Mutating a minibinder against a HIRAN domain-containing protein

A lone tryptophan, set on a helix near two alanines, was the most distinctive residue of the binding site. Beside it ran largely hydrophobic strands, flanked by charged loops. The target was a HIRAN domain-containing protein from Betaproteobacteria, and the binder was an 80-residue minibinder that met it with two helices.

Target sequence: MRSALSALVLAFCAAAQAQPPEASVRLLVQRSTLAGYRHAEAKAVWAHLNPGDRLELWREPDNPHDGDAVRVAWNGRKLGYVPRAENAALAWAMDRGEVLHARISRMVEHRNGRRRLEFEVTIE

Starting binder sequence: QEEEEEEEEEEEEEERLRELLMDSLRPQYREMRENGLDDNDPLVQQIQQSYLIIMQFFQRVMRRRKRERERRREEEEEEQ

This is the structural model for those sequences.
């Protein structure tokens, strides 16, 4: 009897601190078309971009043209910006420390050579 | 004075939408996922759609307030 109680006390130290799995849970916030990209760098990068590719969002609060500016990059290369008309809610969320993700959703090349990159923004 | 009241109404509307998004809909979605429902579940899809619709309203409020701030800045620059 006394030995069995000692075994029970020793066994409970393995109590699982079972935390629920940390799932990356993301809700769609918006779909936008990339704005403000130009020149040969965008042209050189286009051939390497694919739908589903991760994009990086960088807050630029000191941007002299727009205090809500959110820069869009791919593998550290600047592609352009979230459109000025669509960036206020994203800037607000980022300034509050919310984690946003972006990915390419659609790429369009028109017959005149004009290119459009569409992306989706999600929040954790 | 009328302009100040409109700003207060827009701030209140913004806060209500923010609270709905962050303190109600997002936690409900997370709770469903923690309970094992996935994105194919109709209830999860309903929450995702509601979140997106309310987010679109929130974005419109934020855009409207941004345009108003820009209009005031332009007026102040013209007076100088």
């Amino acid at each position: 009897m006394r030995s069995a109680l000692s075994a029970l006390v020793l066994a409970f130290c393995a109590a699982a601190q079972a935390q629920p799995p940390e799932a990356s849970v993301r809700l769609l916030v918006q779909r936008s078309t990339l704005a403000g990209y130009r020149h040969a760098e965008a042209k050189a990068v286009w051939a390497h971009l694919n739908p589903g590719d991760r994009l990086e969002l960088w807050r630029e609060p000191d941007n002299p043209h727009d205090g809500d500016a959110v820069r869009v990059a791919w593998n550290g290369r600047k592609l352009g910006y979230v459109p000025r008309a669509e960036n206020a809610a994203l800037a607000w969320a980022m300034d509050r420390g919310e984690v946003l993700h972006a990915r390419i959703s659609r790429m369009v090349e028109h017959r005149n050579g004009r290119r459009r990159l569409e992306f989706e923004v999600t929040i954790e | 004075q009328e302009e100040e009241e409109e700003e207060e109404e827009e701030e209140e509307e913004e806060e209500r939408l923010r609270e709905l998004l962050m303190d109600s809909l997002r936690p409900q979605y997370r709770e469903m996922r923690e309970n094992g429902l996935d994105d194919n579940d109709p209830l999860v899809q309903q929450i995702q759609q509601s979140y997106l619709i309310i987010m679109q309203f929130f974005q419109r409020v934020m855009r409207r307030r941004k345009r108003e701030r820009e209009r005031r800045r332009e007026e102040e620059e013209e007076e100088q």

Every structure and binding outcome here was computed, and none was measured. At the start, binder helix 1 reached target W92, V25, L27, E98, I123 and E124. Helix 2 crossed the target's L27–Q30 strand and its A88/A89/W92 patch, then met target D66, D68 and R84. Each trial mutated the best design so far, called the template, and was compared with it.

Trial 1. R30K/R63G, one mutation in each helix, was predicted to diminish binding greatly. K30 kept the hydrogen bond to the backbone of target E124, and position 63 only grazed the target before and after. The binder shifted, however, and its Q59 lost a hydrogen bond to the backbone of target V29. Glycine may have loosened helix 2, though neither mutation was tested alone.

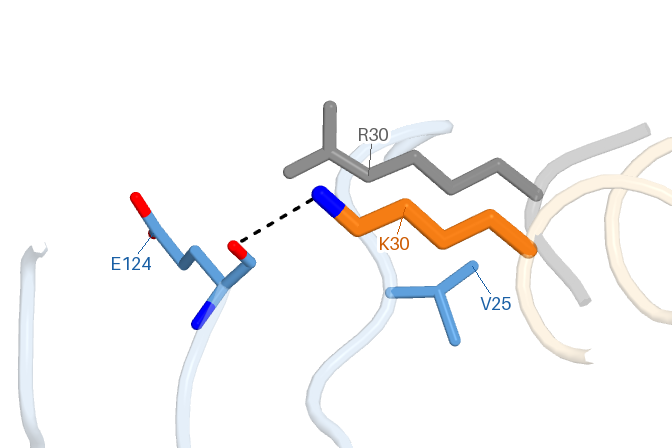
R30K beside target V25 and E124, with the old side chain gray, the new one orange and target residues blue. Throughout, dashed lines are the polar contacts of just the one model drawn; the text goes by what most predictions agree on, which may be fewer bonds.

Trial 2. R26K/F58L, in helices 1 and 2, underperformed by a wide margin in silico. K26 retained the salt bridge to target E98 and the bond to the E124 backbone, but lost arginine's packing against target L27 and I123. L58 still lay on target A89 and W92 as the binder moved. Preserving charge and hydrophobicity was apparently insufficient with these smaller side chains.

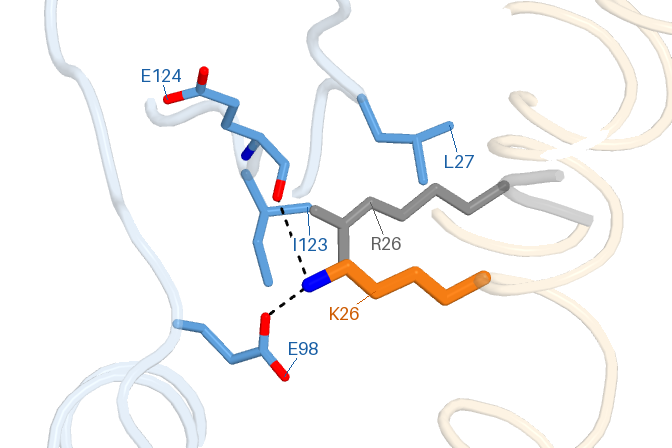
R26K with target L27, E98, I123 and E124.

Trial 3. With F58L/Q59E, in helix 2, predicted affinity decreased sharply. The variant could not be placed reliably, so its contacts were unknown. Possible costs were removing a ring from target A89 and W92, and putting a charge where glutamine had hydrogen-bonded to target Q30 and the V29 backbone.

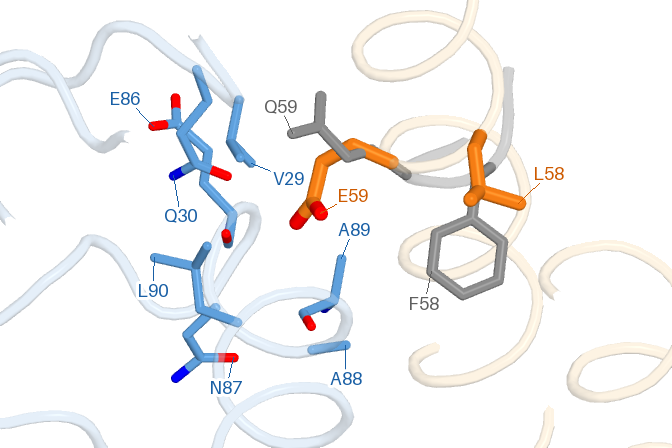
F58L/Q59E laid onto the template's pose, near target V29, Q30, E86 and A89.

Trial 4. Y29H/E68A was inferior by the score. In helix 1, H29 touched target V25 and L27 as tyrosine had, while position 68 in helix 2 made no lasting contact in either form. Binder R30 lost its bond to the target E124 backbone. The smaller, more polar histidine may have covered the two aliphatic residues less well.

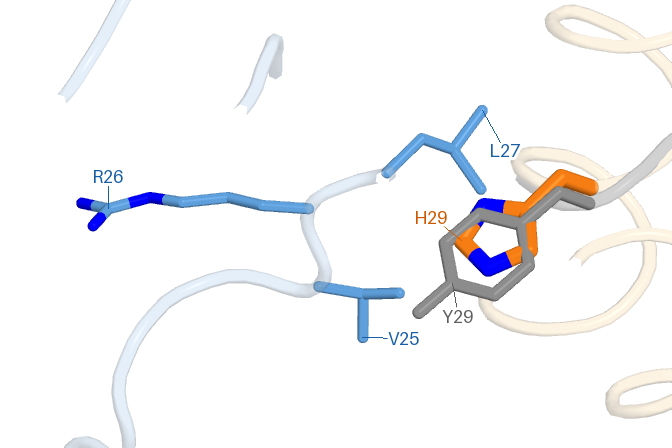
Y29H with target V25, R26 and L27.

Trial 5. L52Y/R69K, both in helix 2, left predicted affinity about the same, and the template stayed. Leucine had touched only target L28, whereas Y52 also reached V29 and hydrogen-bonded to R31. Binder Q56 gained a bond to the target V29 backbone, but K69 lost arginine's salt bridge to target D68. The gains and the loss may have cancelled.

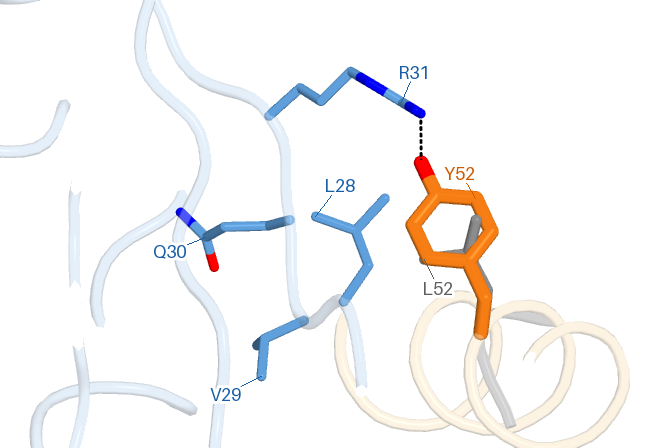
L52Y with target L28, V29, Q30 and R31.

Trial 6. R30M/R33L, in helix 1, underperformed in silico. L33 settled against target V25, which arginine had only brushed, and the binder shifted. M30 gave up the hydrogen bond to the target E124 backbone and found no stable contact instead, a loss that may have outweighed the new packing.

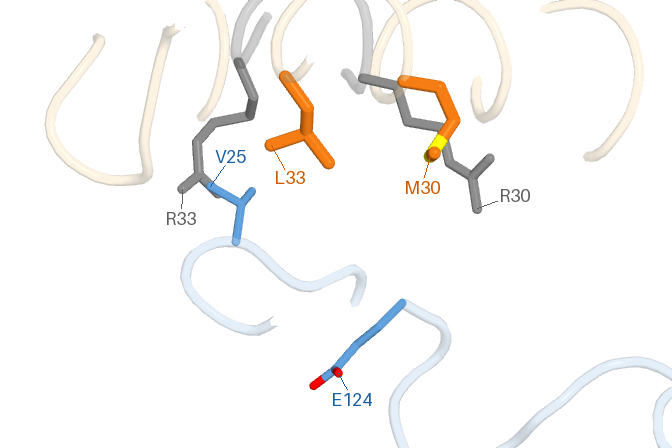
R30M/R33L with target V25 and E124.

Trial 7. R30L/Q59L, spanning both helices, was far inferior by the score. L30 exchanged the bond to target E124 for packing on V25. L59 lost the bonds to target V29 and Q30 and merely skimmed that surface. The pair seemed to sacrifice polar anchors for too little hydrophobic contact.

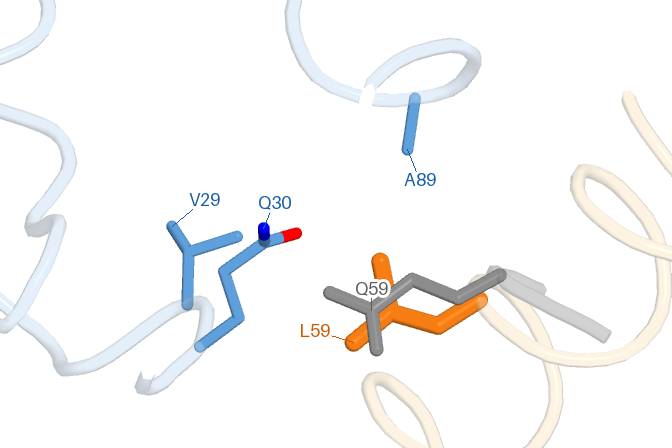
Q59L with target V29, Q30 and A89.

Trial 8. Y29W/E70Q was predicted to diminish binding severely, and no dependable complex emerged. In helix 1, tryptophan may have fitted poorly where tyrosine had rested on target V25 and L27. In helix 2, E70Q removed a charge that had paired with target R84, although it had also sat near the like-charged D66.

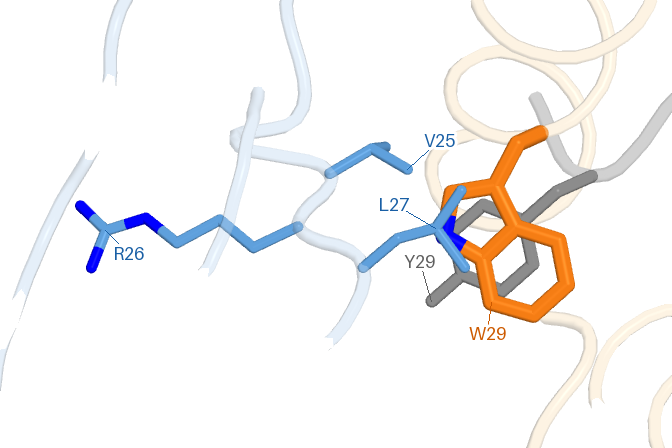
Y29W laid onto the template's pose, beside target V25, R26 and L27.

Trial 9. R33L/L52Y outperformed in silico and became the template. L33 in helix 1 packed against target V25, and Y52 in helix 2 extended its reach from target L28 to V29. Both added nonpolar contact along the same hydrophobic stretch. Unlike trials 5 and 6, this pairing left binder R69 and R30 intact, which may explain why it fared better.

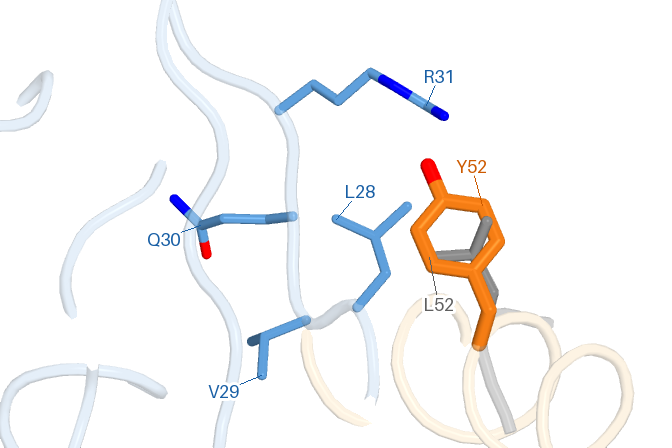
L52Y against the target strand from L28 to R31.

Trial 10. Predicted affinity decreased steeply with R26W/Y29W, in helix 1. W26 touched target E98 and I123 but lost the E98 salt bridge and the bond to E124. W29 kept only target L27, whereas the template's tyrosine had also engaged target V25 and R26, including the latter's backbone. The binder moved, perhaps to accommodate two bulky rings.

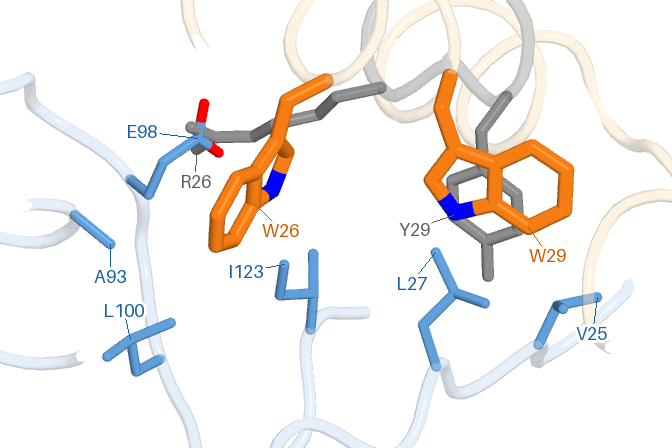
R26W/Y29W near target V25, L27, E98 and I123, with the old binder laid onto the new pose.

Trial 11. Y29H/Q59Y, one in each helix, underperformed heavily in silico. H29 bonded to the backbone of target V25 instead of target R26. Y59 traded glutamine's hydrogen bonds for packing on target Q30 and E86. Binder R26 also came away from target L27 and I123, suggesting that helix 1 sat less well despite new contacts around target V25.

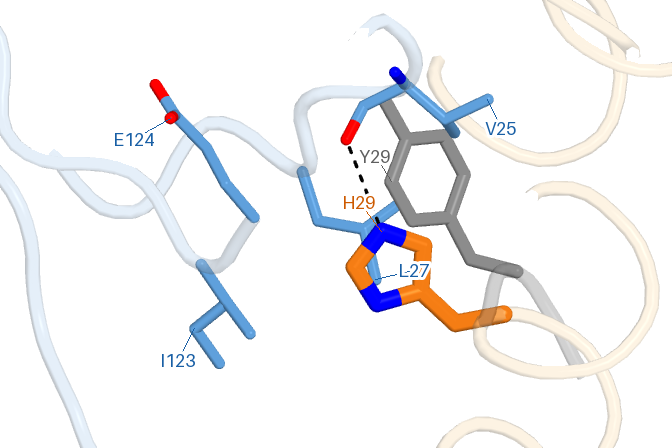
Y29H near target V25, L27, I123 and E124, with the old binder laid onto the new pose.

Trial 12. D39Y/Q59W was markedly inferior by the score. Y39, in the loop between the helices, reached target P20, P21 and V25, where aspartate had only grazed S24. W59 kept a bond to target Q30 and spread over V29, A89 and L90. Yet the binder shifted, its R18 leaving target W92 and its M22 leaving target E98. The local gains may have come at the expense of the overall fit.

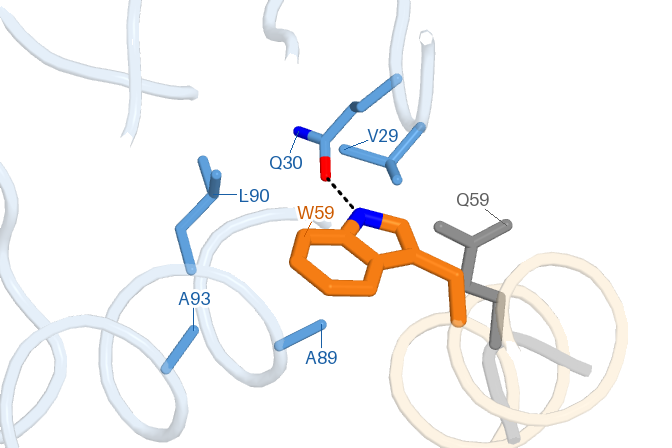
Q59W near target V29, Q30, A89 and L90, with the old binder laid onto the new pose.

Trial 13. M55F/Q59F, in helix 2, was predicted to boost binding and was carried forward as the template. F55 kept methionine's contact with target V29 and added A89, bridging strand and helix. F59 replaced glutamine's hydrogen bonds with packing on target Q30 and E86, and binder Y51 gained target V29. The rings plausibly filled this region better together. Y59 had touched the same residues as F59 in trial 11, so those contacts alone did not explain the gain.

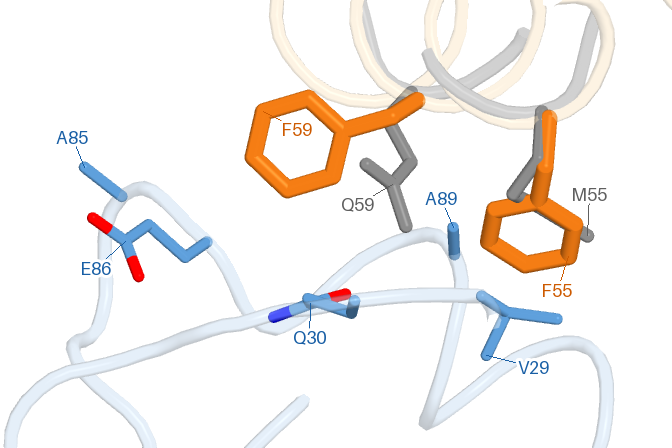
M55F/Q59F with target V29, Q30, A85, E86 and A89.

Trial 14. F55H/Q56G, in helix 2, brought a large decrease in predicted affinity, with no trustworthy placement of the binder. Histidine put a polar ring where phenylalanine had met target V29 and A89. Glycine removed the side chain that had bonded to the target V29 backbone and may also have weakened the helix.

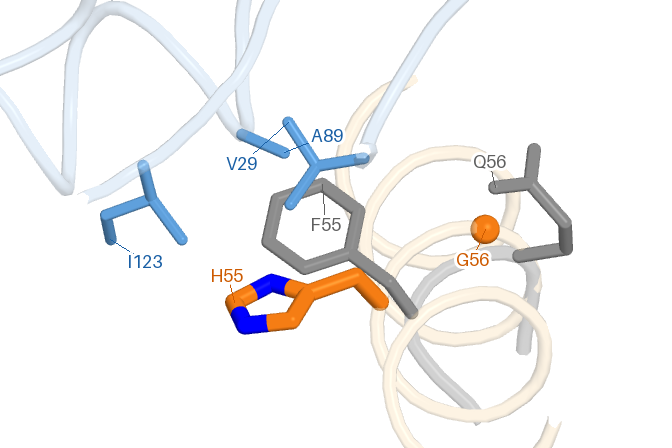
F55H/Q56G laid onto the template's pose, near target V29, A89 and I123.

Trial 15. L33I/M62A underperformed severely in silico, and its binding geometry was uncertain. M62 in helix 2 had covered target A88, A89 and W92, a span probably beyond alanine's reach. In helix 1, isoleucine preserved the hydrophobicity that had suited target V25, but its branching is less favorable in a helix.

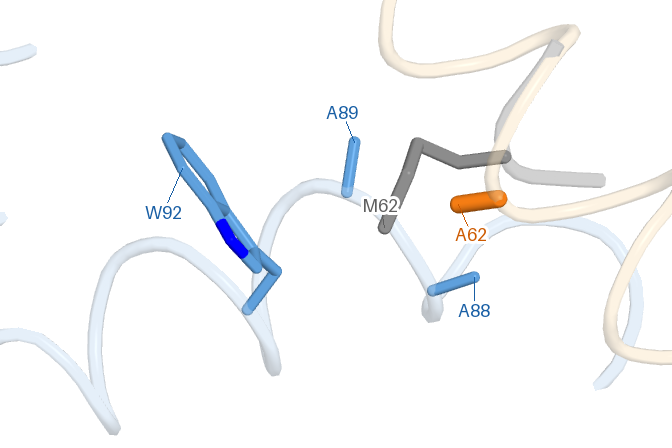
M62A laid onto the template's pose, beside target A88, A89 and W92.

Trial 16. By the score, Y29H/F58L was far inferior. H29 in helix 1 gained target E124 but lost V25 and the bond to the target R26 backbone. L58 in helix 2 held target W92 but lost A89. The binder shifted, and its R26 and R30 both released the target E124 backbone. New salt bridges to target R96 apparently did not compensate.

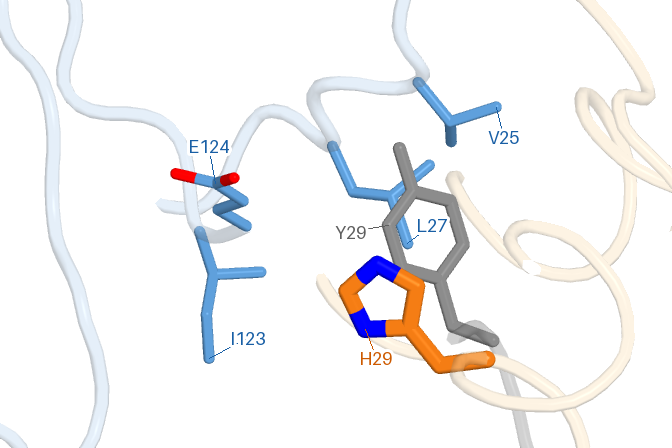
Y29H with target V25, L27, I123 and E124, the old binder overlaid on the new pose.

Trial 17. Y51H/Y52R, in helix 2, was predicted to diminish binding greatly. H51 kept target L27 but lost V29 and I123. R52 still lay along the strand, but placed a positive charge near target R31, to which tyrosine had hydrogen-bonded. Both residues gained bonds to the target L28 backbone, while helix 1 lost its packing on target W92. Reduced hydrophobic cover and charge repulsion were both plausible causes.

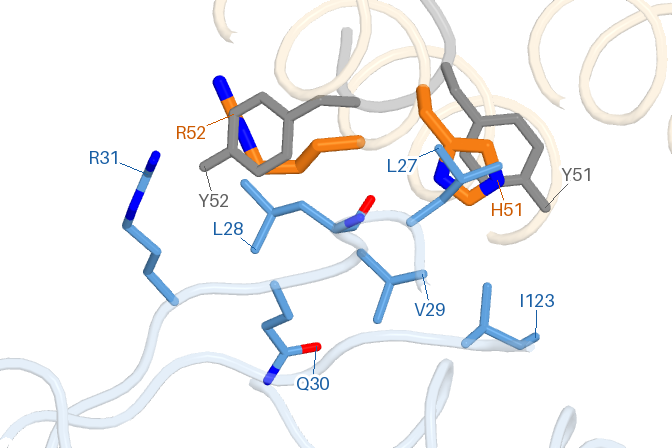
Y51H/Y52R with target L27 through R31 and I123.

Trial 18. After L33Q/F59H, one in each helix, predicted affinity decreased substantially. Q33 no longer held target V25, and H59 kept target E86 but lost Q30. The binder also repositioned, with its R18 leaving target W92. Both mutations made a nonpolar contact residue polar, which probably weakened the packing.

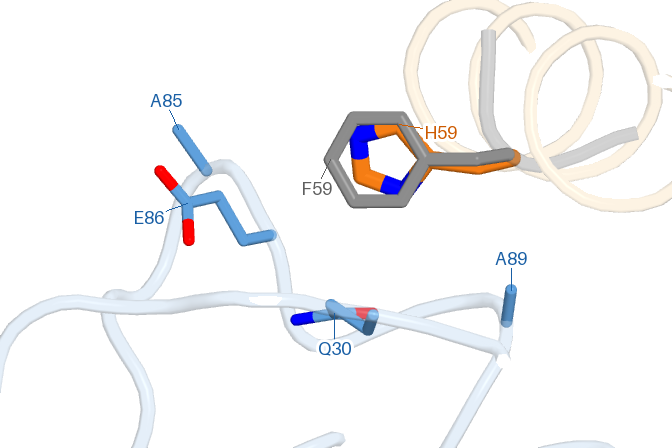
F59H with target Q30, A85, E86 and A89.

Trial 19. R18E/L33Y, in helix 1, underperformed by a large margin in silico, leaving no reliable structure to explain why. R18 had lain against target W92, whose aromatic face would generally suit arginine better than glutamate. Tyrosine may also have been too large for leucine's place at target V25.

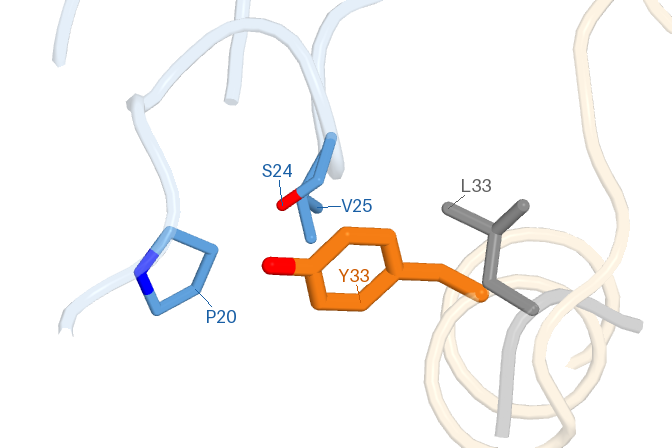
L33Y laid onto the template's pose, near target P20, S24 and V25.

The best design overall was the template from trial 13, carrying R33L/L52Y/M55F/Q59F. It outperformed the starting binder in silico, and its interface was predicted with confidence.

Final binder sequence: QEEEEEEEEEEEEEERLRELLMDSLRPQYREMLENGLDDNDPLVQQIQQSYYIIFQFFFRVMRRRKRERERRREEEEEEQ

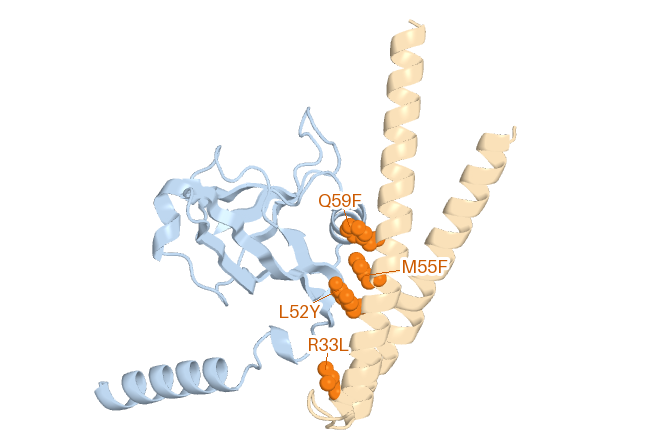
The whole final complex, with the target pale blue, the binder pale orange and the side chains of R33L/L52Y/M55F/Q59F as orange spheres.

Because mutations came in pairs, the preferences at individual positions remained inferences. The predictions favored a broad hydrophobic and aromatic face. Binder Y29 and L33 covered target V25, binder Y51 and Y52 lay along the target's L27–V29 strand, and binder F55 and F59 linked that strand to target A89 and E86. Target W92 was surrounded by the binder's aromatic F58 and the long side chains of R18, M22 and M62.

Around that face, the predictions favored keeping polar anchors: arginine at binder 26 for target E98 and the E124 backbone, and arginine at binder 30 for the same backbone. The best design also retained Q56 on the target V29 backbone, and K66 and R69 against the acidic loop holding target D66 and D68.

The predictions disfavored pairs that put glycine into helix 2, histidine in place of the interface aromatics, smaller residues at binder 58 or 62, tryptophan at binder 26, 29 or 59, or a positive charge beside target R31. Added contacts were favored when they extended the existing packing and left the binder seated as before, whereas every variant that shifted it underperformed in silico.